Researcher: The target is a DNA-binding transcriptional regulator, with this sequence: MEAAEVTELVKQALPDCEVQVQVDGNHYMVVVVGEVFEGLPTIKRQQMINKVLFQHIMDGTIHALHPKAFTPAEWAARQG

The starting minibinder is: SGGFERTFRAYISLIERLIREGRKREALITTREAFIRLFNFVDSAGDDDEITEEEEKAASEFQESFFEYLDYND

Co-folded model of the target and the binder:
Amino acid sequence: MEAAEVTELVKQALPDCEVQVQVDGNHYMVVVVGEVFEGLPTIKRQQMINKVLFQHIMDGTIHALHPKAFTPAEWAARQG
Amino acid sequence: SGGFERTFRAYISLIERLIREGRKREALITTREAFIRLFNFVDSAGDDDEITEEEEKAASEFQESFFEYLDYND
């Protein structure tokens, strides 16, 4: 799948989030930033992303997915 | 939480053995089975059922391992 296709799928499911997708061979790094993640543990945040892409993981279209989820505050802290 | 970790460590051990033996298709099938089971474990915990911090960390690590094993398939 193209990075833009993955981006669009995730944005459709999580419309209030910023989404960045980087593809390197069979590896998909998906960074999602949104207030929706506030108060959620890492695995629950990752599950929200995995649910969107689940069918593509199961049919082999996506081999390796690396979901990274941040609140806007957490994302801003990483920049500084 | 001991049963959860034991189950997924057993999956890891089996998958790694299958990979070492060059049994790519079996490793892939087993990895997908493990991933589905982990996915369902996290989903069944829901928002109201507590996952301990240890289980949360372990689940994330197992998920990363399973995605690495899925990449083993060419």

Modeller: All structures and outcomes here are computed predictions, untested by experiment.

Researcher: What does E56→D do in the binder's third helix?

Modeller: It is predicted to be advantageous and is carried forward. Glutamate lies against target P41 and I43 and hydrogen-bonds to the T42 backbone. Aspartate sits against P41 and T42 and bonds to the backbone of both T42 and I43. A short carboxylate probably suits the exposed amides at the start of this target helix.

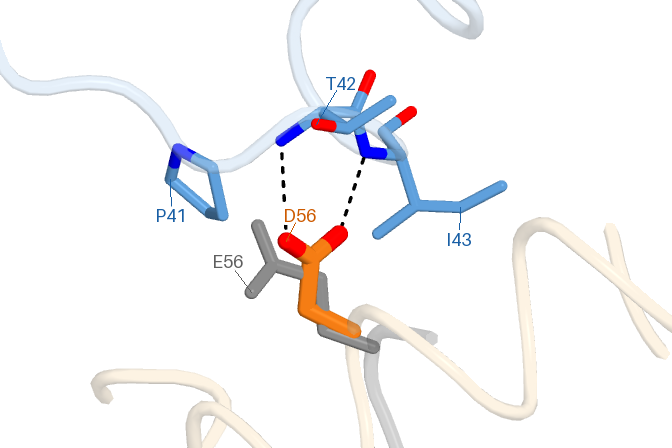
E56→D beside target P41, T42 and I43, with the old side chain gray, the new one orange and target residues blue. In every panel, a dashed line is a polar contact in that particular model; the description keeps to bonds found in a majority of the models.

Researcher: And D43→N, in the second helix?

Modeller: That is predicted to destabilize the complex, so D43 stays. Aspartate forms a salt bridge with target K51, whereas neutral asparagine finds no steady partner. Binder F39 also loses its backbone hydrogen bond to target Q47 and its contact with N50, so the cost may involve more than charge.

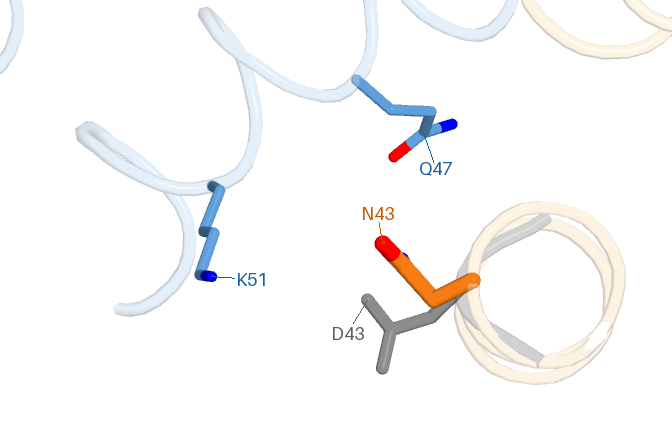
D43→N with target Q47 and K51.

Researcher: How does V42→A + D74→A fare?

Modeller: The pair is predicted to be tolerated, without gain, and is not kept. In the second helix, V42 touches target I43, K44 and Q47, and its backbone bonds to K44; alanine retains only Q47. At the binder's tail, A74 still touches target H63 but loses the hydrogen bond. A new bond from the binder's D43 backbone to target K44 may compensate.

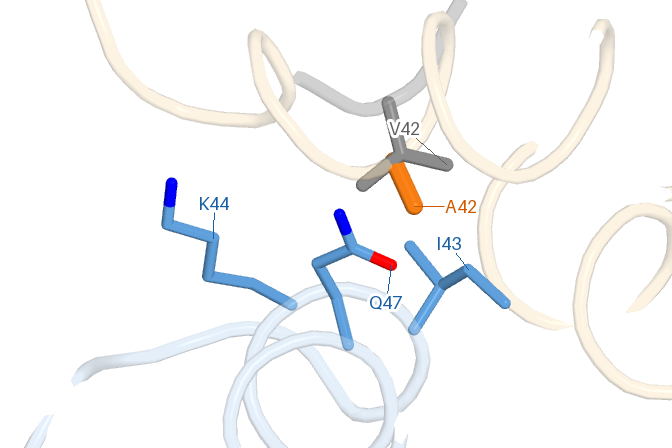
V42→A with target I43, K44 and Q47.

Researcher: What about F35→D in the second helix?

Modeller: It is predicted to be severely damaging and is dropped. Phenylalanine covers a hydrophobic patch formed by target F54, I57 and M58, while aspartate makes no lasting contact. A small, charged group is presumably a poor partner for that oily surface.

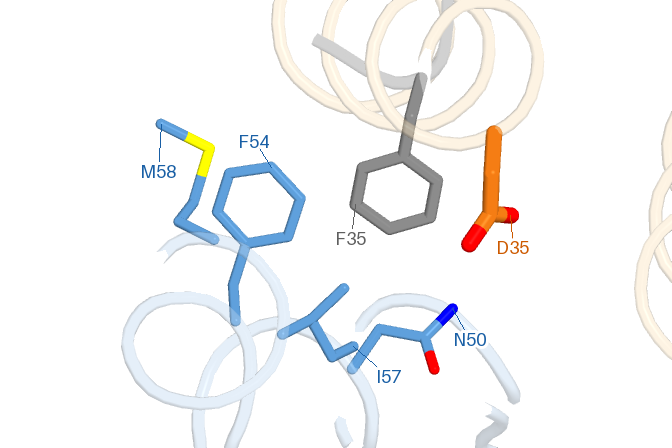
F35→D with target N50, F54, I57 and M58.

Researcher: What happens with V42→M?

Modeller: Strong destabilization is predicted, so valine remains. Methionine still meets target I43 and Q47 but loses the packing and backbone bond with K44, which binder I51 also leaves. Since alanine is tolerated in the paired variant, the likely problem is fitting a longer side chain here.

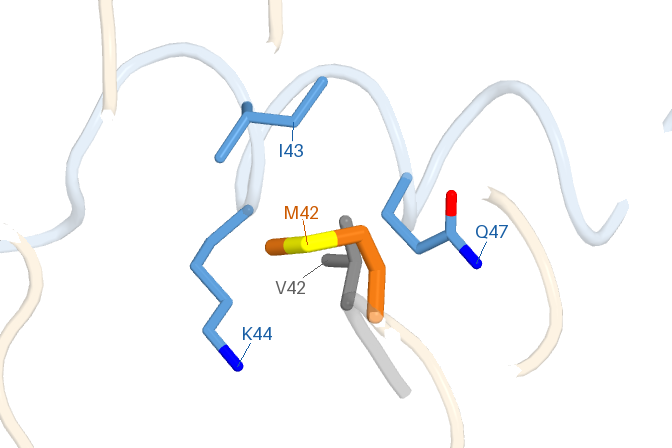
V42→M with target I43, K44 and Q47.

Researcher: And L70→W, late in the third helix?

Modeller: This substitution is predicted to be damaging and is set aside. Leucine only grazes target I57 and H63. Tryptophan rests against I57 and M58, but binder D71 loses contact with target A64. The bulky ring may disturb neighbouring packing.

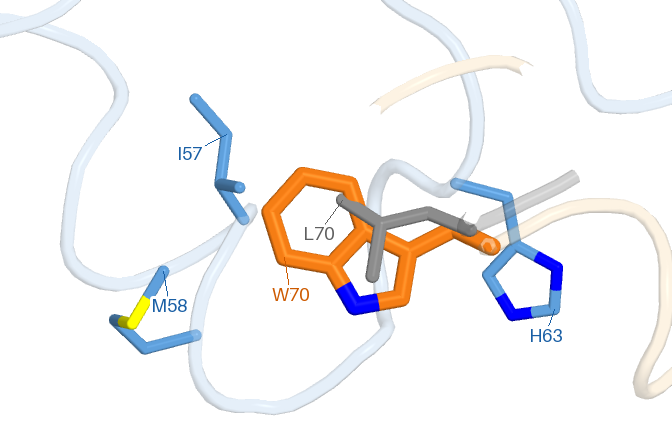
L70→W with target I57, M58 and H63.

Researcher: What does D74→Q do at the tail?

Modeller: It is predicted to stabilize the complex and joins D56 in the best design so far. Glutamine gives up aspartate's hydrogen bond to target H63 but stays against that residue, and binder D71 now touches it too. Better packing around the histidine may account for the gain.

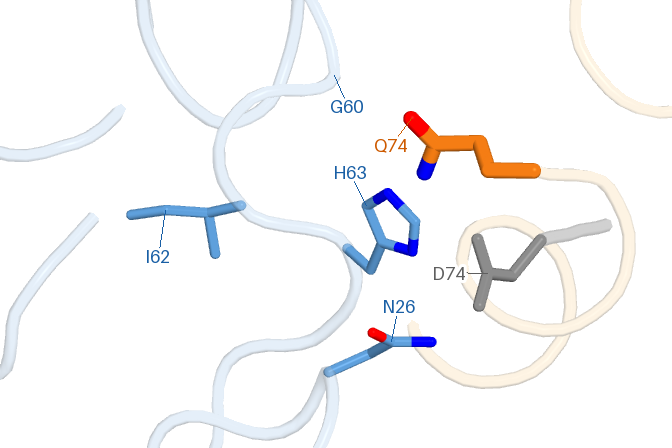
D74→Q with target N26, G60, I62 and H63.

Researcher: How about I51→H + A59→E?

Modeller: Together they are predicted to be highly damaging, and neither is kept. I51, in the binder's loop, normally leans on target K44, and A59, in the third helix, on target I43. The variant cannot be placed reliably on the target, so its contacts are unknown. Polar groups may spoil this packing, but neither substitution can be blamed alone.

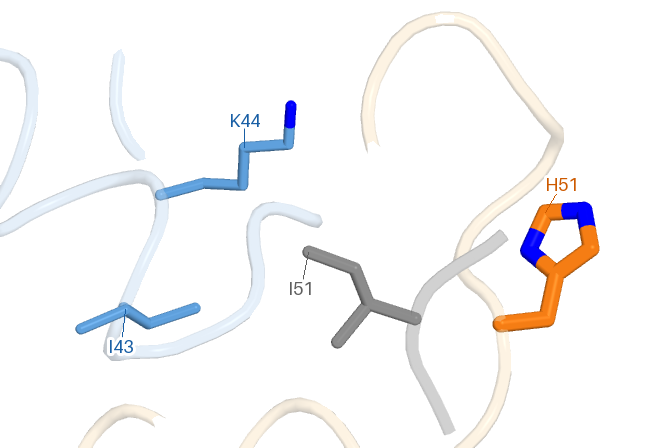
I51→H, with the variant overlaid on the earlier design's pose, beside target I43 and K44.

Researcher: What comes of F67→W in the third helix?

Modeller: The complex is predicted to be destabilized, so F67 stays. Tryptophan keeps phenylalanine's contacts with target I57, A64 and L65, adding H63 and a hydrogen bond to the L65 backbone. However, binder Q63 loses its bond to target Q46, and binder D71 leaves target H63 and A64. Accommodating the larger ring seems to cost more than it returns.

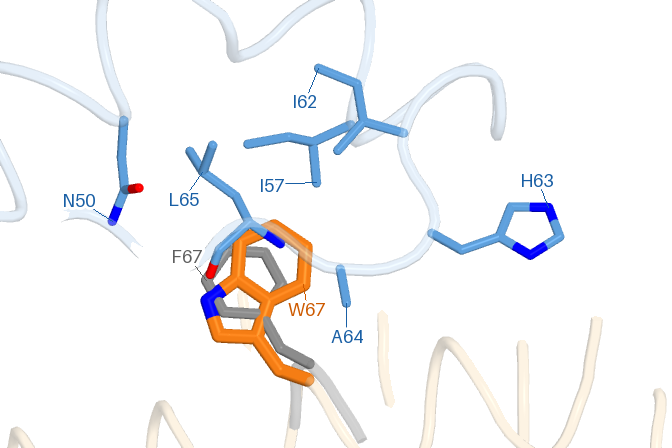
F67→W with target N50, I57, I62, H63, A64 and L65.

Researcher: And S60→H + Q74→N?

Modeller: This variant is predicted to be very damaging and is discarded. In the third helix, S60 only skims target T42, I43 and Q46, whereas histidine hydrogen-bonds to Q46. Asparagine, like glutamine, touches target H63. The binder's G46 backbone loses its bond to target K44, but these changes do not clearly explain so large a drop.

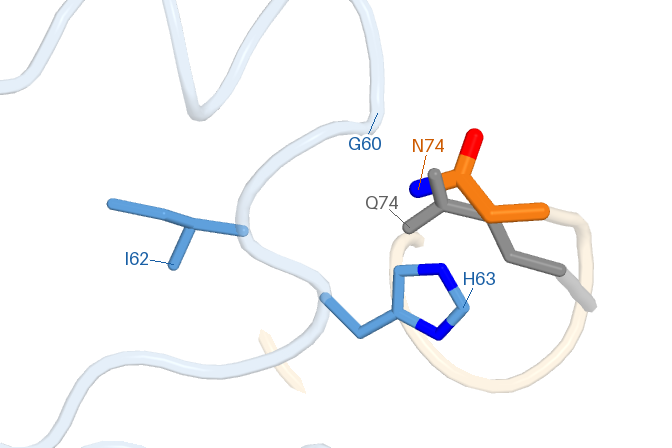
Q74→N with target G60, I62 and H63.

Researcher: What is the effect of R32→N in the second helix?

Modeller: It is predicted to destabilize the complex greatly, so arginine stays. Both residues touch target M58, but only arginine bonds to its backbone, probably thanks to its reach. Farther along, binder F39 loses its backbone bond to target Q47 and its contact with F54, and binder D43 loses its salt bridge.

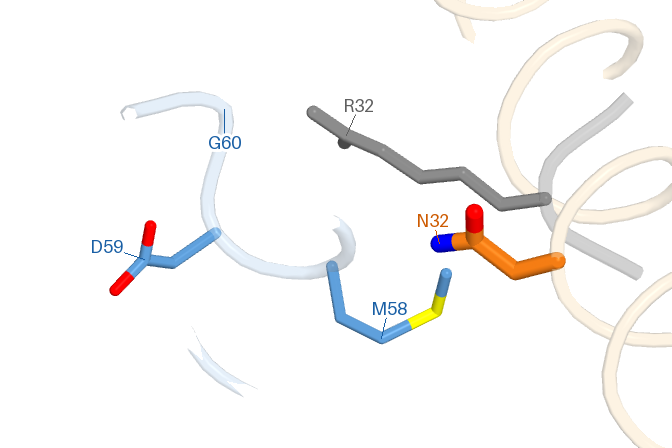
R32→N with target M58, D59 and G60.

Researcher: What about D56→E, now that Q74 is present?

Modeller: The reversal is predicted to be strongly damaging, and D56 is retained. Here glutamate keeps aspartate's bonds to the target T42 and I43 backbone and adds packing with I43, while binder I51 loses target K44. Those bonds alone therefore cannot explain the preference; aspartate may make them with less strain.

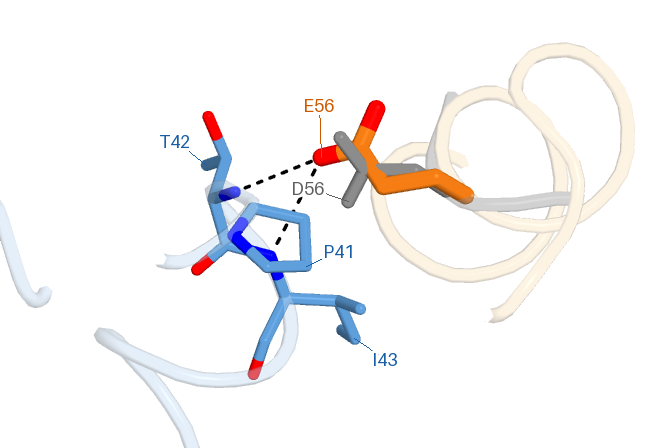
D56→E with target P41, T42 and I43.

Researcher: How does G46→E + D48→L behave in the binder's loop?

Modeller: It is predicted to be neutral and is not adopted. Glycine's backbone bond to target K44 disappears, and glutamate hardly reaches that residue. Leucine keeps aspartate's contact with target P41 and adds L40. The gain and loss may cancel.

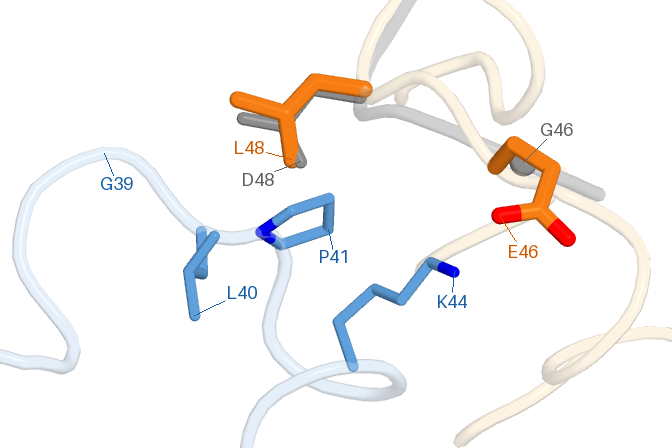
G46→E + D48→L with target G39, L40, P41 and K44.

Researcher: And A45→I in the same loop?

Modeller: That is predicted to be advantageous and enters the best design so far. Alanine merely brushes target K44, while isoleucine nestles against it and bonds to it through the binder's backbone. Binder G46 and I51 give up their K44 contacts, and binder Q63 its bond to target Q46. Covering lysine's hydrocarbon stem plausibly outweighs those losses.

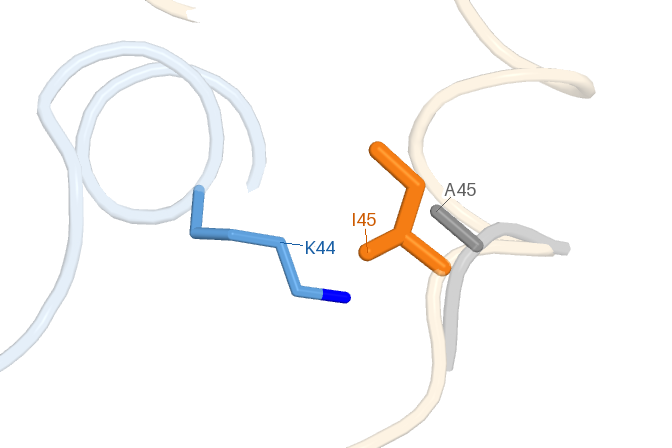
A45→I with target K44.

Researcher: What does A59→L + S60→V do?

Modeller: The pair is predicted to stabilize the complex, and both are carried forward. Leucine meets target I43, as alanine does, with more nonpolar surface to offer. Valine settles against target T42 and I43, which serine scarcely reaches, and binder Q63 regains its bond to target Q46. Fuller burial of I43 is a likely reason, though the credit belongs to the pair.

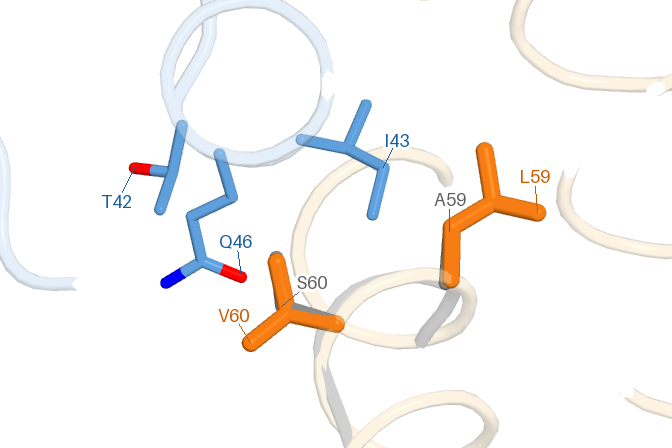
A59→L + S60→V with target T42, I43 and Q46.

Researcher: What about D43→A?

Modeller: Alanine is predicted to be tolerated, with no advantage, so D43 remains. The salt bridge to target K51 goes, leaving only a glancing contact with target Q47. The bridge thus looks dispensable in this design, and asparagine's penalty may reflect its own fit or the different background.

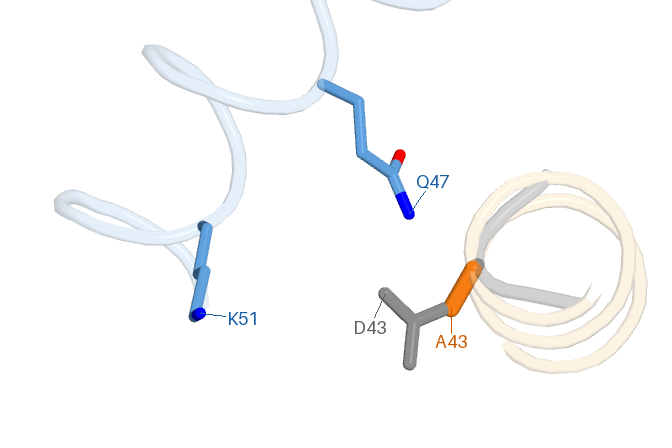
D43→A with target Q47 and K51.

Researcher: And L70→F?

Modeller: Predicted stability is essentially unchanged, and leucine stays. Phenylalanine replaces leucine's faint contacts with packing against target I57 and M58. Unlike tryptophan, it does so without costing binder D71 a contact, which may be why it is tolerated.

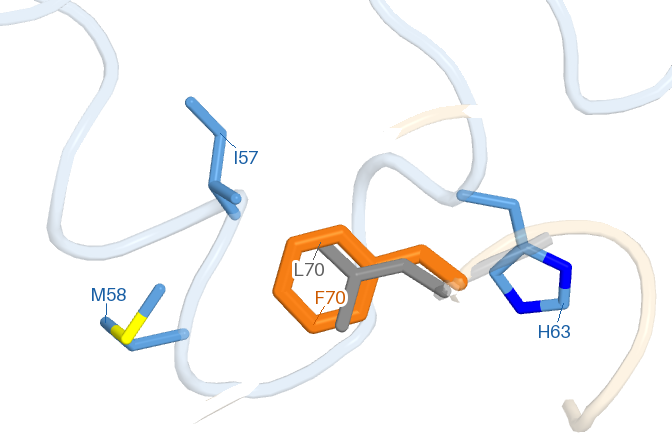
L70→F with target I57, M58 and H63.

Researcher: How does L59→V + Q74→L fare?

Modeller: It is predicted to be damaging and is not kept. Binder position 59 still touches target I43, and position 74 target H63, so the contacts do not explain the result or show which substitution is responsible.

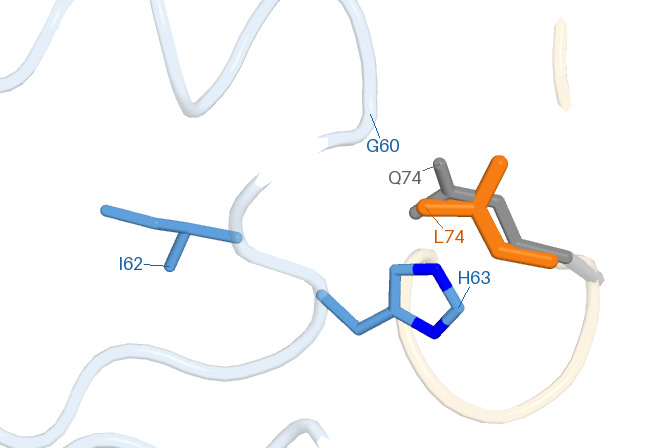
Q74→L with target G60, I62 and H63.

Researcher: Which design is best overall?

Modeller: The one carrying A45→I + E56→D + A59→L + S60→V + D74→Q, predicted to form a far more stable complex than the starting design, with a confidently modelled interface: SGGFERTFRAYISLIERLIREGRKREALITTREAFIRLFNFVDSIGDDDEITEEEDKALVEFQESFFEYLDYNQ

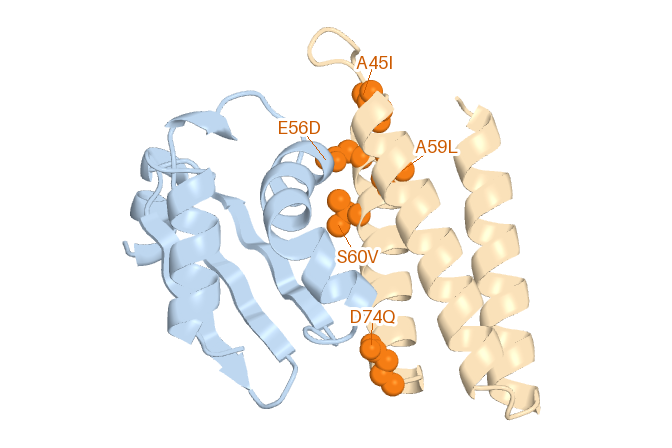
The final complex, with the target pale blue, the binder pale orange and side chains that differ from the start as orange spheres.

Researcher: What does this target want from a binder?

Modeller: The predictions favor hydrophobic cover bordered by well-placed hydrogen bonds. Binder F35, I36, F39 and F67 cover the target surface around F54, I57 and M58, with the long R32 reaching the M58 backbone. Around target T42, I43 and K44, they favor binder V42, I45 and the L59 and V60 pair, with a short aspartate at 56 meeting the backbone. At the tail, glutamine is preferred to aspartate beside target H63. Binder Q63 bonds to target Q46 and N50, and binder D71 to target H27, though no variant probes these positions, or 36 and 39.

The predictions argue against aspartate at binder position 35, asparagine at 32 or 43, methionine at 42, glutamate at 56, tryptophan at 67 or 70, and H51 combined with E59. A larger side chain appears to help only where it suits its neighbours as well as the target.